# Fitting an antibody Fv to a charged surface on a B3 domain

Long, flexible, charged side chains are awkward to bind: water solvates them well, and a partner that covers them must replace the interactions it displaces. The site on this target, a TF-B3 domain-containing protein from rosids, poses that problem, with lysine, arginine and glutamate spread over strands, loops and a helix among a few nonpolar groups.

Target sequence: MAIFSKILTKTDAEKRLSVPIKFLKSLPPFKSGHAVDFQAKDERGKVWTFQCSTRKKGRYKKPVLSKGWLAFANKKKLKVGDKIVFYKGRHQETEKPFYGVRVEREIKILGAVIGYMNP

Starting antibody Fv: VH: EVQLVQSGAEVKKPGESLNISCKASGYSFTMHNIAWVRQLPGKGLEWMGIIYPGRLRTRYSPSFQGQVTISADKSISTAYLQWRSLKASDSAVYYCARNSLKISALDLWGRGTLVTVSS VL: QSVLTQPPSVSGAPGQRVTISCAGSSSNMGSRNGVYWYQQLPGTAPKLLIYGNDDRPSGVPDRFSGSKSGTSASLAITGLQAEDEADYYCQSRLDLFSTTQVFGTGTKVTVL

Modelled complex:
Amino acid sequence: MAIFSKILTKTDAEKRLSVPIKFLKSLPPFKSGHAVDFQAKDERGKVWTFQCSTRKKGRYKKPVLSKGWLAFANKKKLKVGDKIVFYKGRHQETEKPFYGVRVEREIKILGAVIGYMNP
Amino acid sequence: EVQLVQSGAEVKKPGESLNISCKASGYSFTMHNIAWVRQLPGKGLEWMGIIYPGRLRTRYSPSFQGQVTISADKSISTAYLQWRSLKASDSAVYYCARNSLKISALDLWGRGTLVTVSS
Amino acid sequence: QSVLTQPPSVSGAPGQRVTISCAGSSSNMGSRNGVYWYQQLPGTAPKLLIYGNDDRPSGVPDRFSGSKSGTSASLAITGLQAEDEADYYCQSRLDLFSTTQVFGTGTKVTVL
């Protein structure tokens, strides 16, 4: 079940991932009042630990993934225009819930989109 | 030291029962899974099944369903592979291996238990 | 359970590059399946060599590299050394939500 998806901006690919406020409802409660760590499994079976924290920007809360995000972005060589998808899954054998993360990338030849891949 | 210690070599006759063990040390037994892998003489690796020690759930390869029993005892960090009635074709080396929940790989292996079943 | 096909053997001289293919199907090596590689030296237990298509555990030299394209994966060994003479197995999962797995048929690497 998808939680959210977005097309990455430059800041998302290079620094931190902005996430919608409704994503917070899918996470465990913030332990410190400002942040929570969670784990997500990628399509290759590797578990990544991300920290979701809230930042004030003017009078708005702006939730971001900061700690752990750059390691993921660098490993996946994320680019502007890549699509990030976060979802919930459940292990069939254990019934244990988990968060999933995947990246969808356009494949282009001479500027034309000819397909998509998952890095 | 992080390791899996397997019980020693066995020489058995057809029709006999057998229980071989795999003791984990140096890590939290319930934080990872234990898989069993068979290697027939001169042949490749065959995945037999897996146990999730935290919930004591098992899954078997279809080829091994009903042929063996995989179990674990959390109090002594030990997994087991059991036969009710051995066949000569069960002569093989049996490995236990930790299936890491972090990378979904068999990242720690026991040394193997040689089982010889002959008349 | 040998649904991943590997060549039975490959060989190379010291210092050369060898590659080992691992051919699967969309059901066991599609876009959402990771591929793992194991080295088994003669008379020893297997050892994890590559996980998640191309990641190396600590202690595995960078002359070992993995890749995956479509339903096929490859292990490359550069700078081939005598101690690389071993059997090599690929592995995949049946799907992301299951830990049921399958090994490849195995490849013996011979150093000439």
């Amino acid at each position: 079940m998808a939680i959210f998806s977005k097309i990455l901006t430059k800041t998302d690919a290079e620094k931190r991932l902005s996430v919608p406020i409704k994503f917070l409802k899918s996470l465990p409660p913030f332990k410190s009042g400002h942040a929570v760590d969670f784990q997500a499994k990628d399509e290759r079976g590797k578990v990544w630990t991300f920290q979701c924290s809230t930042r004030k920007k003017g009078r708005y809360k702006k939730p971001v993934l900061s700690k752990g995000w750059l390691a993921f972005a660098n490993k996946k060589k994320l680019k502007v225009g890549d699509k990030i998808v976060f979802y919930k899954g459940r292990h069939q054998e254990t019934e244990k819930p988990f968060y999933g993360v995947r990246v969808e990338r356009e494949i282009k030849i001479l500027g034309a989109v000819i397909g998509y891949m998952n890095p | 030291e992080v390791q899996l210690v397997q019980s020693g070599a066995e020489v058995k006759k057809p029709g006999e029962s057998l229980n071989i063990s795999c003791k984990a040390s140096g890590y939290s037994f319930t934080m990872h899974n234990i898989a069993w892998v068979r290697q027939l003489p001169g042949k490749g690796l065959e995945w037999m099944g897996i146990i999730y020690p935290g919930r004591l759930r098992t899954r078997y390869s279809p080829s091994f369903q009903g042929q063996v029993t995989i179990s674990a005892d959390k109090s002594i960090s030990t997994a087991y592979l059991q036969w009710r009635s051995l066949k000569a074709s069960d002569s093989a080396v049996y490995y236990c291996a930790r299936n890491s929940l972090k990378i979904s790989a068999l990242d720690l292996w026991g040394r193997g238990t040689l089982v010889t079943v002959s008349s | 359970q040998s649904v991943l096909t590997q060549p039975p053997s490959v060989s190379g001289a010291p210092g050369q590059r060898v590659t080992i293919s691992c051919a699967g199907s969309s059901s066991n090596m599609g876009s959402r399946n990771g591929v793992y590689w194991y080295q088994q030296l003669p008379g020893t237990a297997p050892k994890l060599l590559i996980y998640g298509n191309d990641d190396r555990p600590s202690g595995v030299p960078d002359r070992f590299s993995g890749s995956k394209s479509g339903t096929s994966a490859s292990l490359a060994i550069t700078g081939l050394q005598a101690e690389d003479e071993a059997d090599y197995y690929c592995q995949s999962r049946l799907d992301l939500f299951s830990t049921t797995q399958v090994f490849g048929t195995g490849t013996k690497v011979t150093v000439l």

All structures and binding effects described here are predicted by computation, and none is an experimental result. Binder residues are labelled HC (heavy chain) or LC (light chain), and unlabelled residues belong to the target. Numbering is sequential along each chain and follows no antibody scheme.

## Step 1: HC Leu101Tyr

In the starting design, HC Leu101 of CDR-H3 only grazes the target strand residues Lys41 and Val47. With tyrosine here, the design ranks far better and becomes the current lead.

HC Tyr101 packs against both residues, and its backbone hydrogen-bonds to Lys41. A close approach between the positive charges of LC Arg93 and Lys41 also disappears. The broad ring probably covers the valine and the lysine's hydrocarbon stem more fully than leucine can.

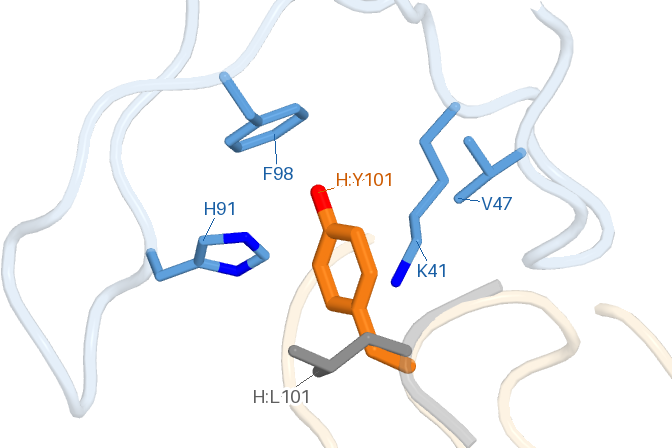
HC Leu101Tyr, with the old side chain in gray, the new one in orange, and target Lys41, Val47, His91 and Phe98 in blue. Dashes in these pictures mark polar contacts in a single prediction; the text goes by what most predictions agree on, which may be fewer bonds.

## Step 2: LC Gly34Val and LC Phe97Leu

LC Gly34 in CDR-L1 brushes Glu43 and Arg44, while LC Phe97 in CDR-L3 rests against Tyr87 and Phe98. The calculation favors the pair, and both mutations carry forward.

LC Val34 now packs against Arg44, and LC Leu97 keeps only the Phe98 contact. LC Arg32 loses its packing and salt bridge with Glu43, but also its proximity to the like-charged Arg102. Added surface against Arg44 may help, although neither mutation is tested alone.

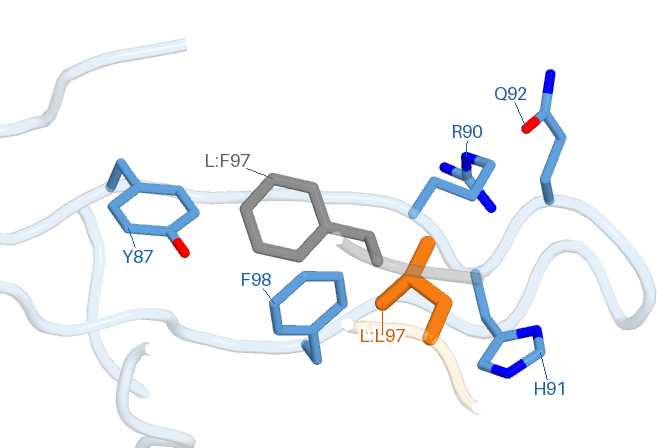
LC Phe97Leu beside target Tyr87, Arg90, His91, Gln92 and Phe98.

## Step 3: LC Asp54Glu and LC Leu96His

LC Asp54 in CDR-L2 forms salt bridges with Arg44 and Lys75, and LC Leu96 in CDR-L3 lies against Glu43. The variant ranks about level with the current lead, which stays.

LC Glu54 pairs only with Arg44, and LC His96 finds no lasting partner. LC Thr99 gains packing against Gln92 and a hydrogen bond to Glu93, which may offset those losses.

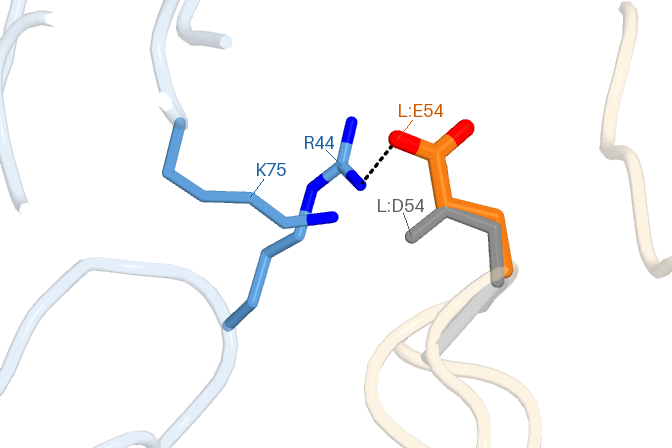
LC Asp54Glu with target Arg44 and Lys75.

## Step 4: HC Lys102Glu

This mutation reverses the charge of a CDR-H3 residue whose backbone hydrogen-bonds to the backbone of Val47. Predicted binding is essentially unchanged, and the current lead keeps lysine.

HC Glu102 makes the same bond. A contact between main chains plausibly depends little on side-chain charge.

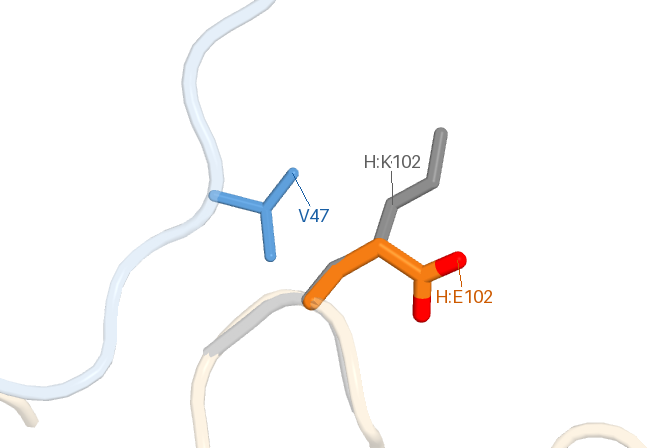
HC Lys102Glu next to target Val47.

## Step 5: HC Ile103Gln and LC Tyr36Lys

HC Ile103 in CDR-H3 lightly touches Gly45 and Lys46, as LC Tyr36 in CDR-L1 does Arg44. The double mutant ranks far worse and is dropped.

The model cannot place this binder reliably, so contacts offer no explanation. The original bulky residues may support the binding loops, or the new lysine may be repelled by Arg44.

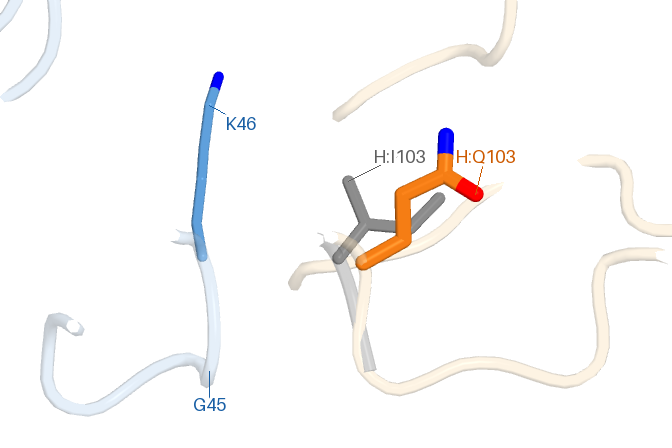
HC Ile103Gln with target Gly45 and Lys46.

## Step 6: HC Arg59Glu and HC Ser104Ala

In the current lead, HC Arg59 of CDR-H2 forms a salt bridge with Glu93. HC Ser104 of CDR-H3 sits against Gly45 and hydrogen-bonds to its backbone. Changing both gives a poorer predicted binder, and neither mutation is kept.

HC Glu59 has no stable contact, and HC Ala104 retains the packing without the hydrogen bond. HC Arg57 gains a bond to the Gln92 backbone. The cost could come from removing the serine hydroxyl, from turning Glu93's partner into an acid, or from both.

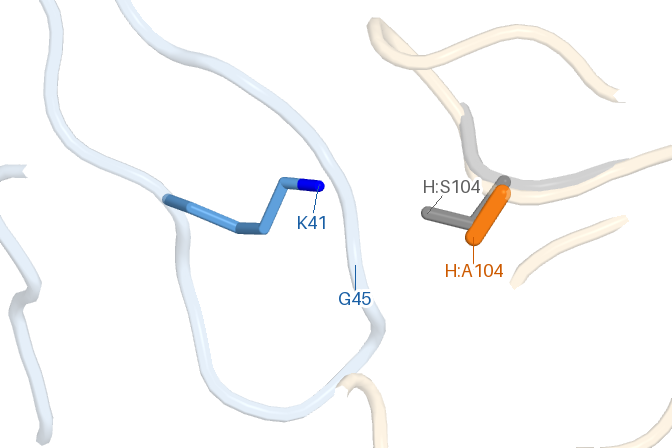
HC Ser104Ala near target Lys41 and Gly45.

## Step 7: LC Leu97Trp

LC Leu97, which leans on Phe98, gives way to a much larger aromatic residue. The calculation shows no clear preference, so leucine remains.

The tryptophan spreads over Tyr87, Gly89, Arg90, His91 and Gly100. Meanwhile HC Tyr101 loses its hydrogen bond and packing with Lys41, and LC Asp54 loses its salt bridge to Lys75. The local gain seems to be cancelled elsewhere in the interface.

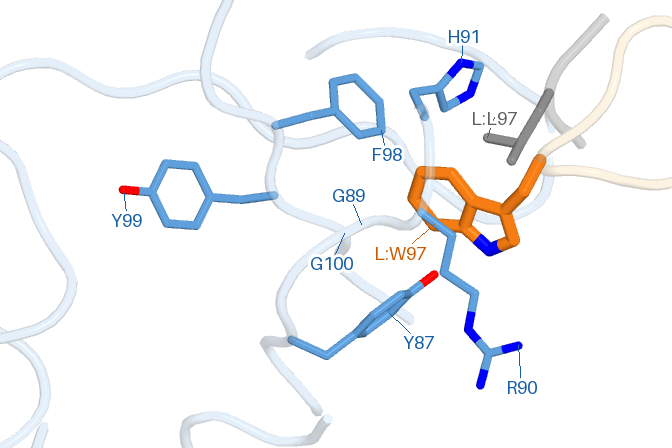
LC Leu97Trp among target Tyr87, Gly89, Arg90, His91, Phe98 and Gly100.

## Step 8: HC Tyr101Ile and LC Arg93Leu

HC Tyr101 covers Lys41 and Val47 and bonds to Lys41 through its backbone, whereas LC Arg93 in CDR-L3 scarcely reaches Gly45. This combination is strongly disfavored by the calculation and is set aside.

HC Ile101 only skims Lys41, Gly45 and Val47, and LC Leu93 makes no persistent contact. The resemblance to the starting leucine at HC position 101 suggests that losing the ring matters, though the LC mutation may contribute.

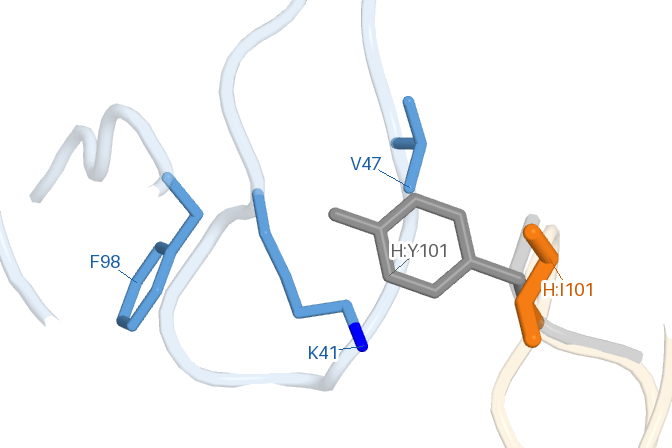
HC Tyr101Ile with target Lys41, Val47 and Phe98.

## Step 9: HC Arg57Ile and HC Ile103Leu

HC Arg57 in CDR-H2 hydrogen-bonds to the Glu93 backbone, and HC Ile103 lies at the fringe of Gly45 and Lys46. The variant ranks worse, leaving the current lead in place.

HC Ile57 packs against Glu93, HC Leu103 just brushes Gly45, and LC Tyr51 gains contact with Lys46. Nonpolar packing may be a poor substitute for the arginine's hydrogen bond, but an effect of the altered branching in CDR-H3 cannot be excluded.

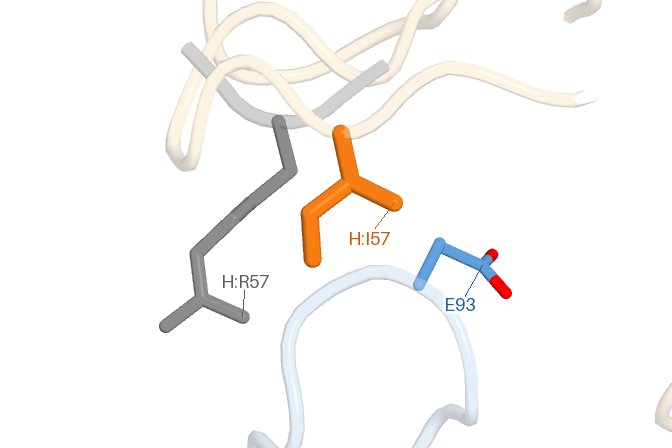
HC Arg57Ile beside target Glu93.

## Step 10: LC Asn53Glu and LC Leu97Ser

LC Asn53 in CDR-L2 makes marginal contact with Arg44, and LC Leu97 packs against Phe98. The result is a far poorer predicted binder, which is discarded.

LC Glu53 does form a salt bridge with Arg44, while LC Ser97 leaves Phe98 and merely grazes Gln92. Losing a hydrophobic side chain is a plausible cause, since phenylalanine, leucine and tryptophan are all tolerated there. Another acid beside LC Asp54 and LC Asp55 could also carry a cost.

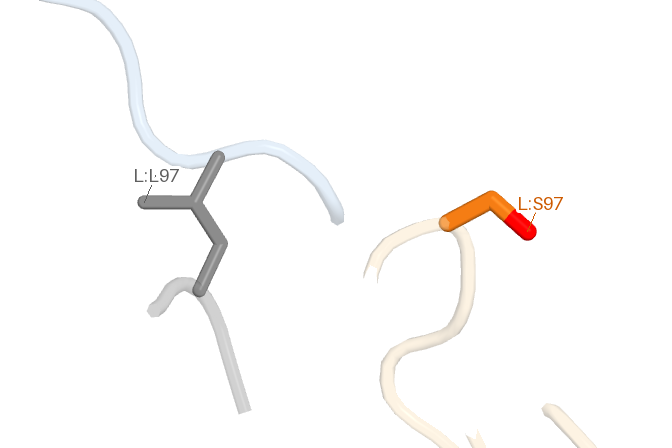
LC Leu97Ser, with the old binder overlaid on the new pose and no target residue near enough to draw.

## Step 11: HC Arg57Leu and HC Tyr101Val

HC Arg57 bonds to the Glu93 backbone, while HC Tyr101 engages Lys41 and Val47. With both replaced, the design ranks far worse and goes no further.

HC Leu57 touches Glu93 without the hydrogen bond. HC Val101 keeps the backbone bond to Lys41 but loses the packing. As in steps 8 and 9, aliphatic residues appear to be poor replacements at these positions, although their separate effects are unknown.

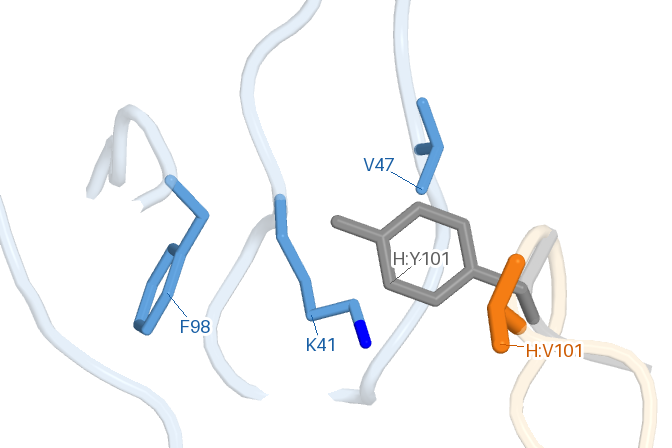
HC Tyr101Val with target Lys41, Val47 and Phe98.

## Step 12: HC Lys102Asn and LC Leu96Ser

HC Lys102 shares a main-chain hydrogen bond with Val47, and LC Leu96 rests on Glu43. The double mutant is a better predicted binder and takes over as the current lead.

HC Asn102 preserves the bond, LC Ser96 has no steady partner, and LC Thr99 gains a hydrogen bond to Glu93. Removing the leucine may let CDR-L3 settle differently. However, the same bond appears in step 3 without a net gain, so the contacts explain this result only partly.

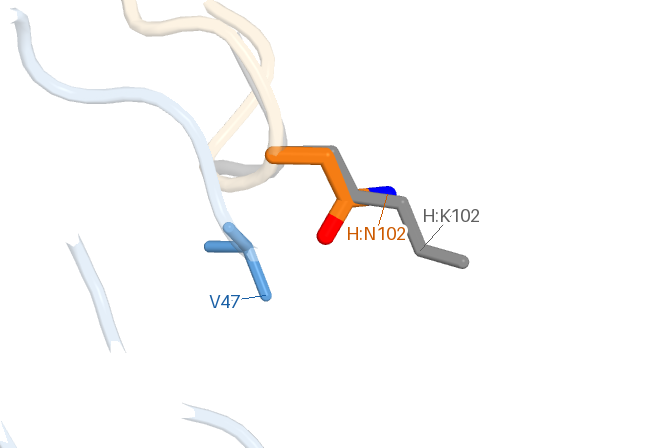
HC Lys102Asn next to target Val47.

## Step 13: HC Met31Lys and LC Met29Leu

Neither methionine, in CDR-H1 or CDR-L1, makes sustained contact with the target. The ranking hardly moves, and the mutations are not retained.

The replacements also stay clear of the target, which probably accounts for the neutral result.

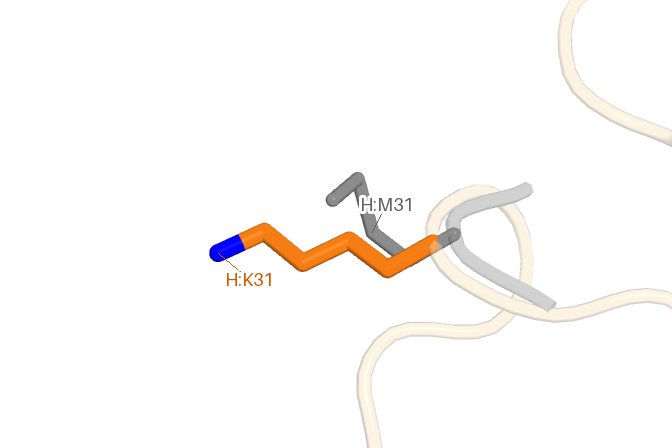
HC Met31Lys, with no target residue close enough to appear.

## Step 14: HC Tyr52Ile

HC Tyr52 in CDR-H2 lies across the target loop residues Glu93 and Thr94. The calculation disfavors isoleucine, so tyrosine stays.

HC Ile52 reaches only Glu93. LC Thr99 loses its hydrogen bond and packing with that glutamate, while LC Asn53 gains packing against Arg44. The ring likely helps hold the target loop where both chains can meet it.

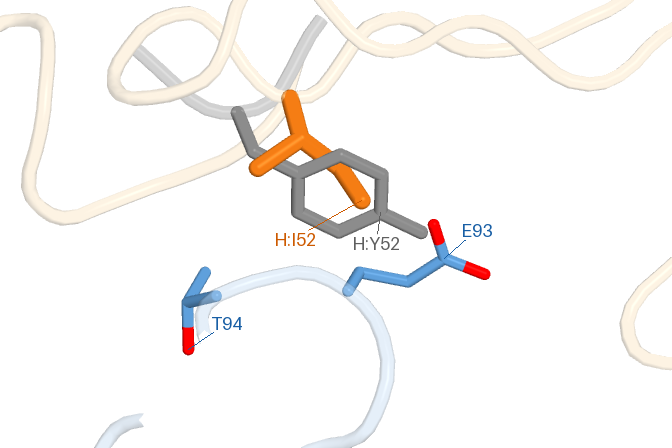
HC Tyr52Ile with target Glu93 and Thr94.

## Step 15: HC Gly54Asp

This mutation adds an acid at a CDR-H2 glycine that has no regular target contact. The variant ranks about the same, and the current lead is unchanged.

HC Asp54 forms a salt bridge with Lys96. The attraction may only just repay the cost of desolvating the charges and restraining the lysine.

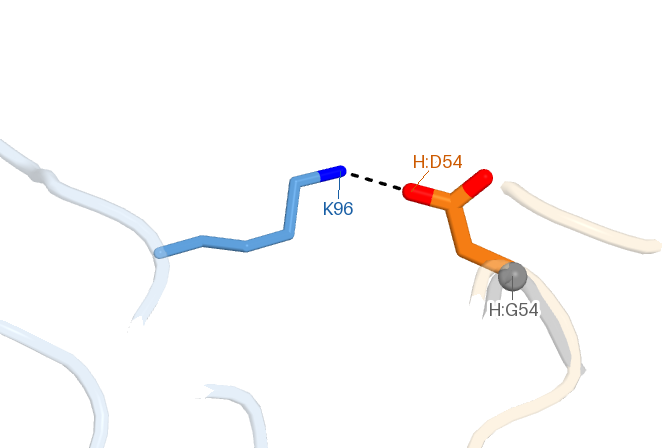
HC Gly54Asp near target Lys96.

## The final design

The overall best design comes from step 12 and carries HC Leu101Tyr, HC Lys102Asn, LC Gly34Val, LC Leu96Ser and LC Phe97Leu. It ranks far better than the start, and its interface is predicted with confidence.

Final sequence: VH: EVQLVQSGAEVKKPGESLNISCKASGYSFTMHNIAWVRQLPGKGLEWMGIIYPGRLRTRYSPSFQGQVTISADKSISTAYLQWRSLKASDSAVYYCARNSYNISALDLWGRGTLVTVSS VL: QSVLTQPPSVSGAPGQRVTISCAGSSSNMGSRNVVYWYQQLPGTAPKLLIYGNDDRPSGVPDRFSGSKSGTSASLAITGLQAEDEADYYCQSRLDSLSTTQVFGTGTKVTVL

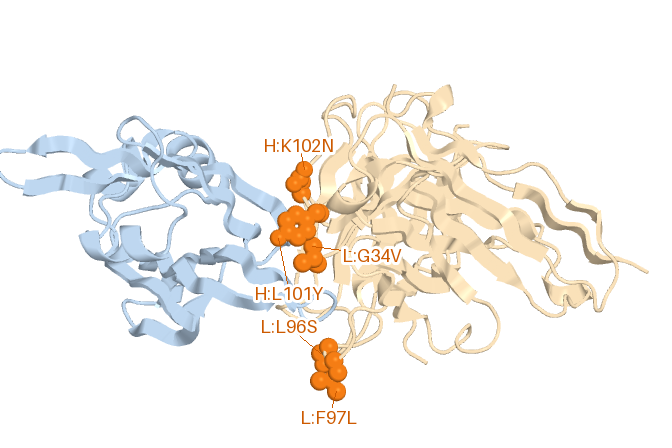
The whole final complex, with the target in pale blue, the binder in pale orange, and side chains that differ from the start as orange spheres.

## What this target wants from a binder

The predictions favor a CDR-H3 that fits closely against Lys41, Gly45 and Val47. The clearest preference is for tyrosine at HC position 101, which in the final model also packs against and hydrogen-bonds to His91. HC position 102 bonds through its backbone and accepts lysine, glutamate or asparagine, while HC Ser104 offers a hydroxyl to the Gly45 backbone.

At the loop from Glu93 to Glu95, the favored design combines the ring of HC Tyr52 with hydrogen bonds from HC Arg55, HC Arg57 and LC Thr99. The basic patch of Arg44 and Lys75 is met by LC Asp54 and LC Asp55, with LC Val34 and the LC Gly52 backbone also engaging Arg44. Paired mutations tentatively support a small polar residue at LC position 96 and a hydrophobic one at LC position 97, though neither makes a steady contact in the final model.

The calculations argue against aliphatic replacements for HC Tyr101 or HC Tyr52. With less certainty, they discourage removing hydrogen bonds to the target backbone or making HC Ile103 and LC Tyr36 more polar together. An extra salt bridge or a larger side chain does not by itself improve predicted binding, so each is best judged by its effect on the whole interface.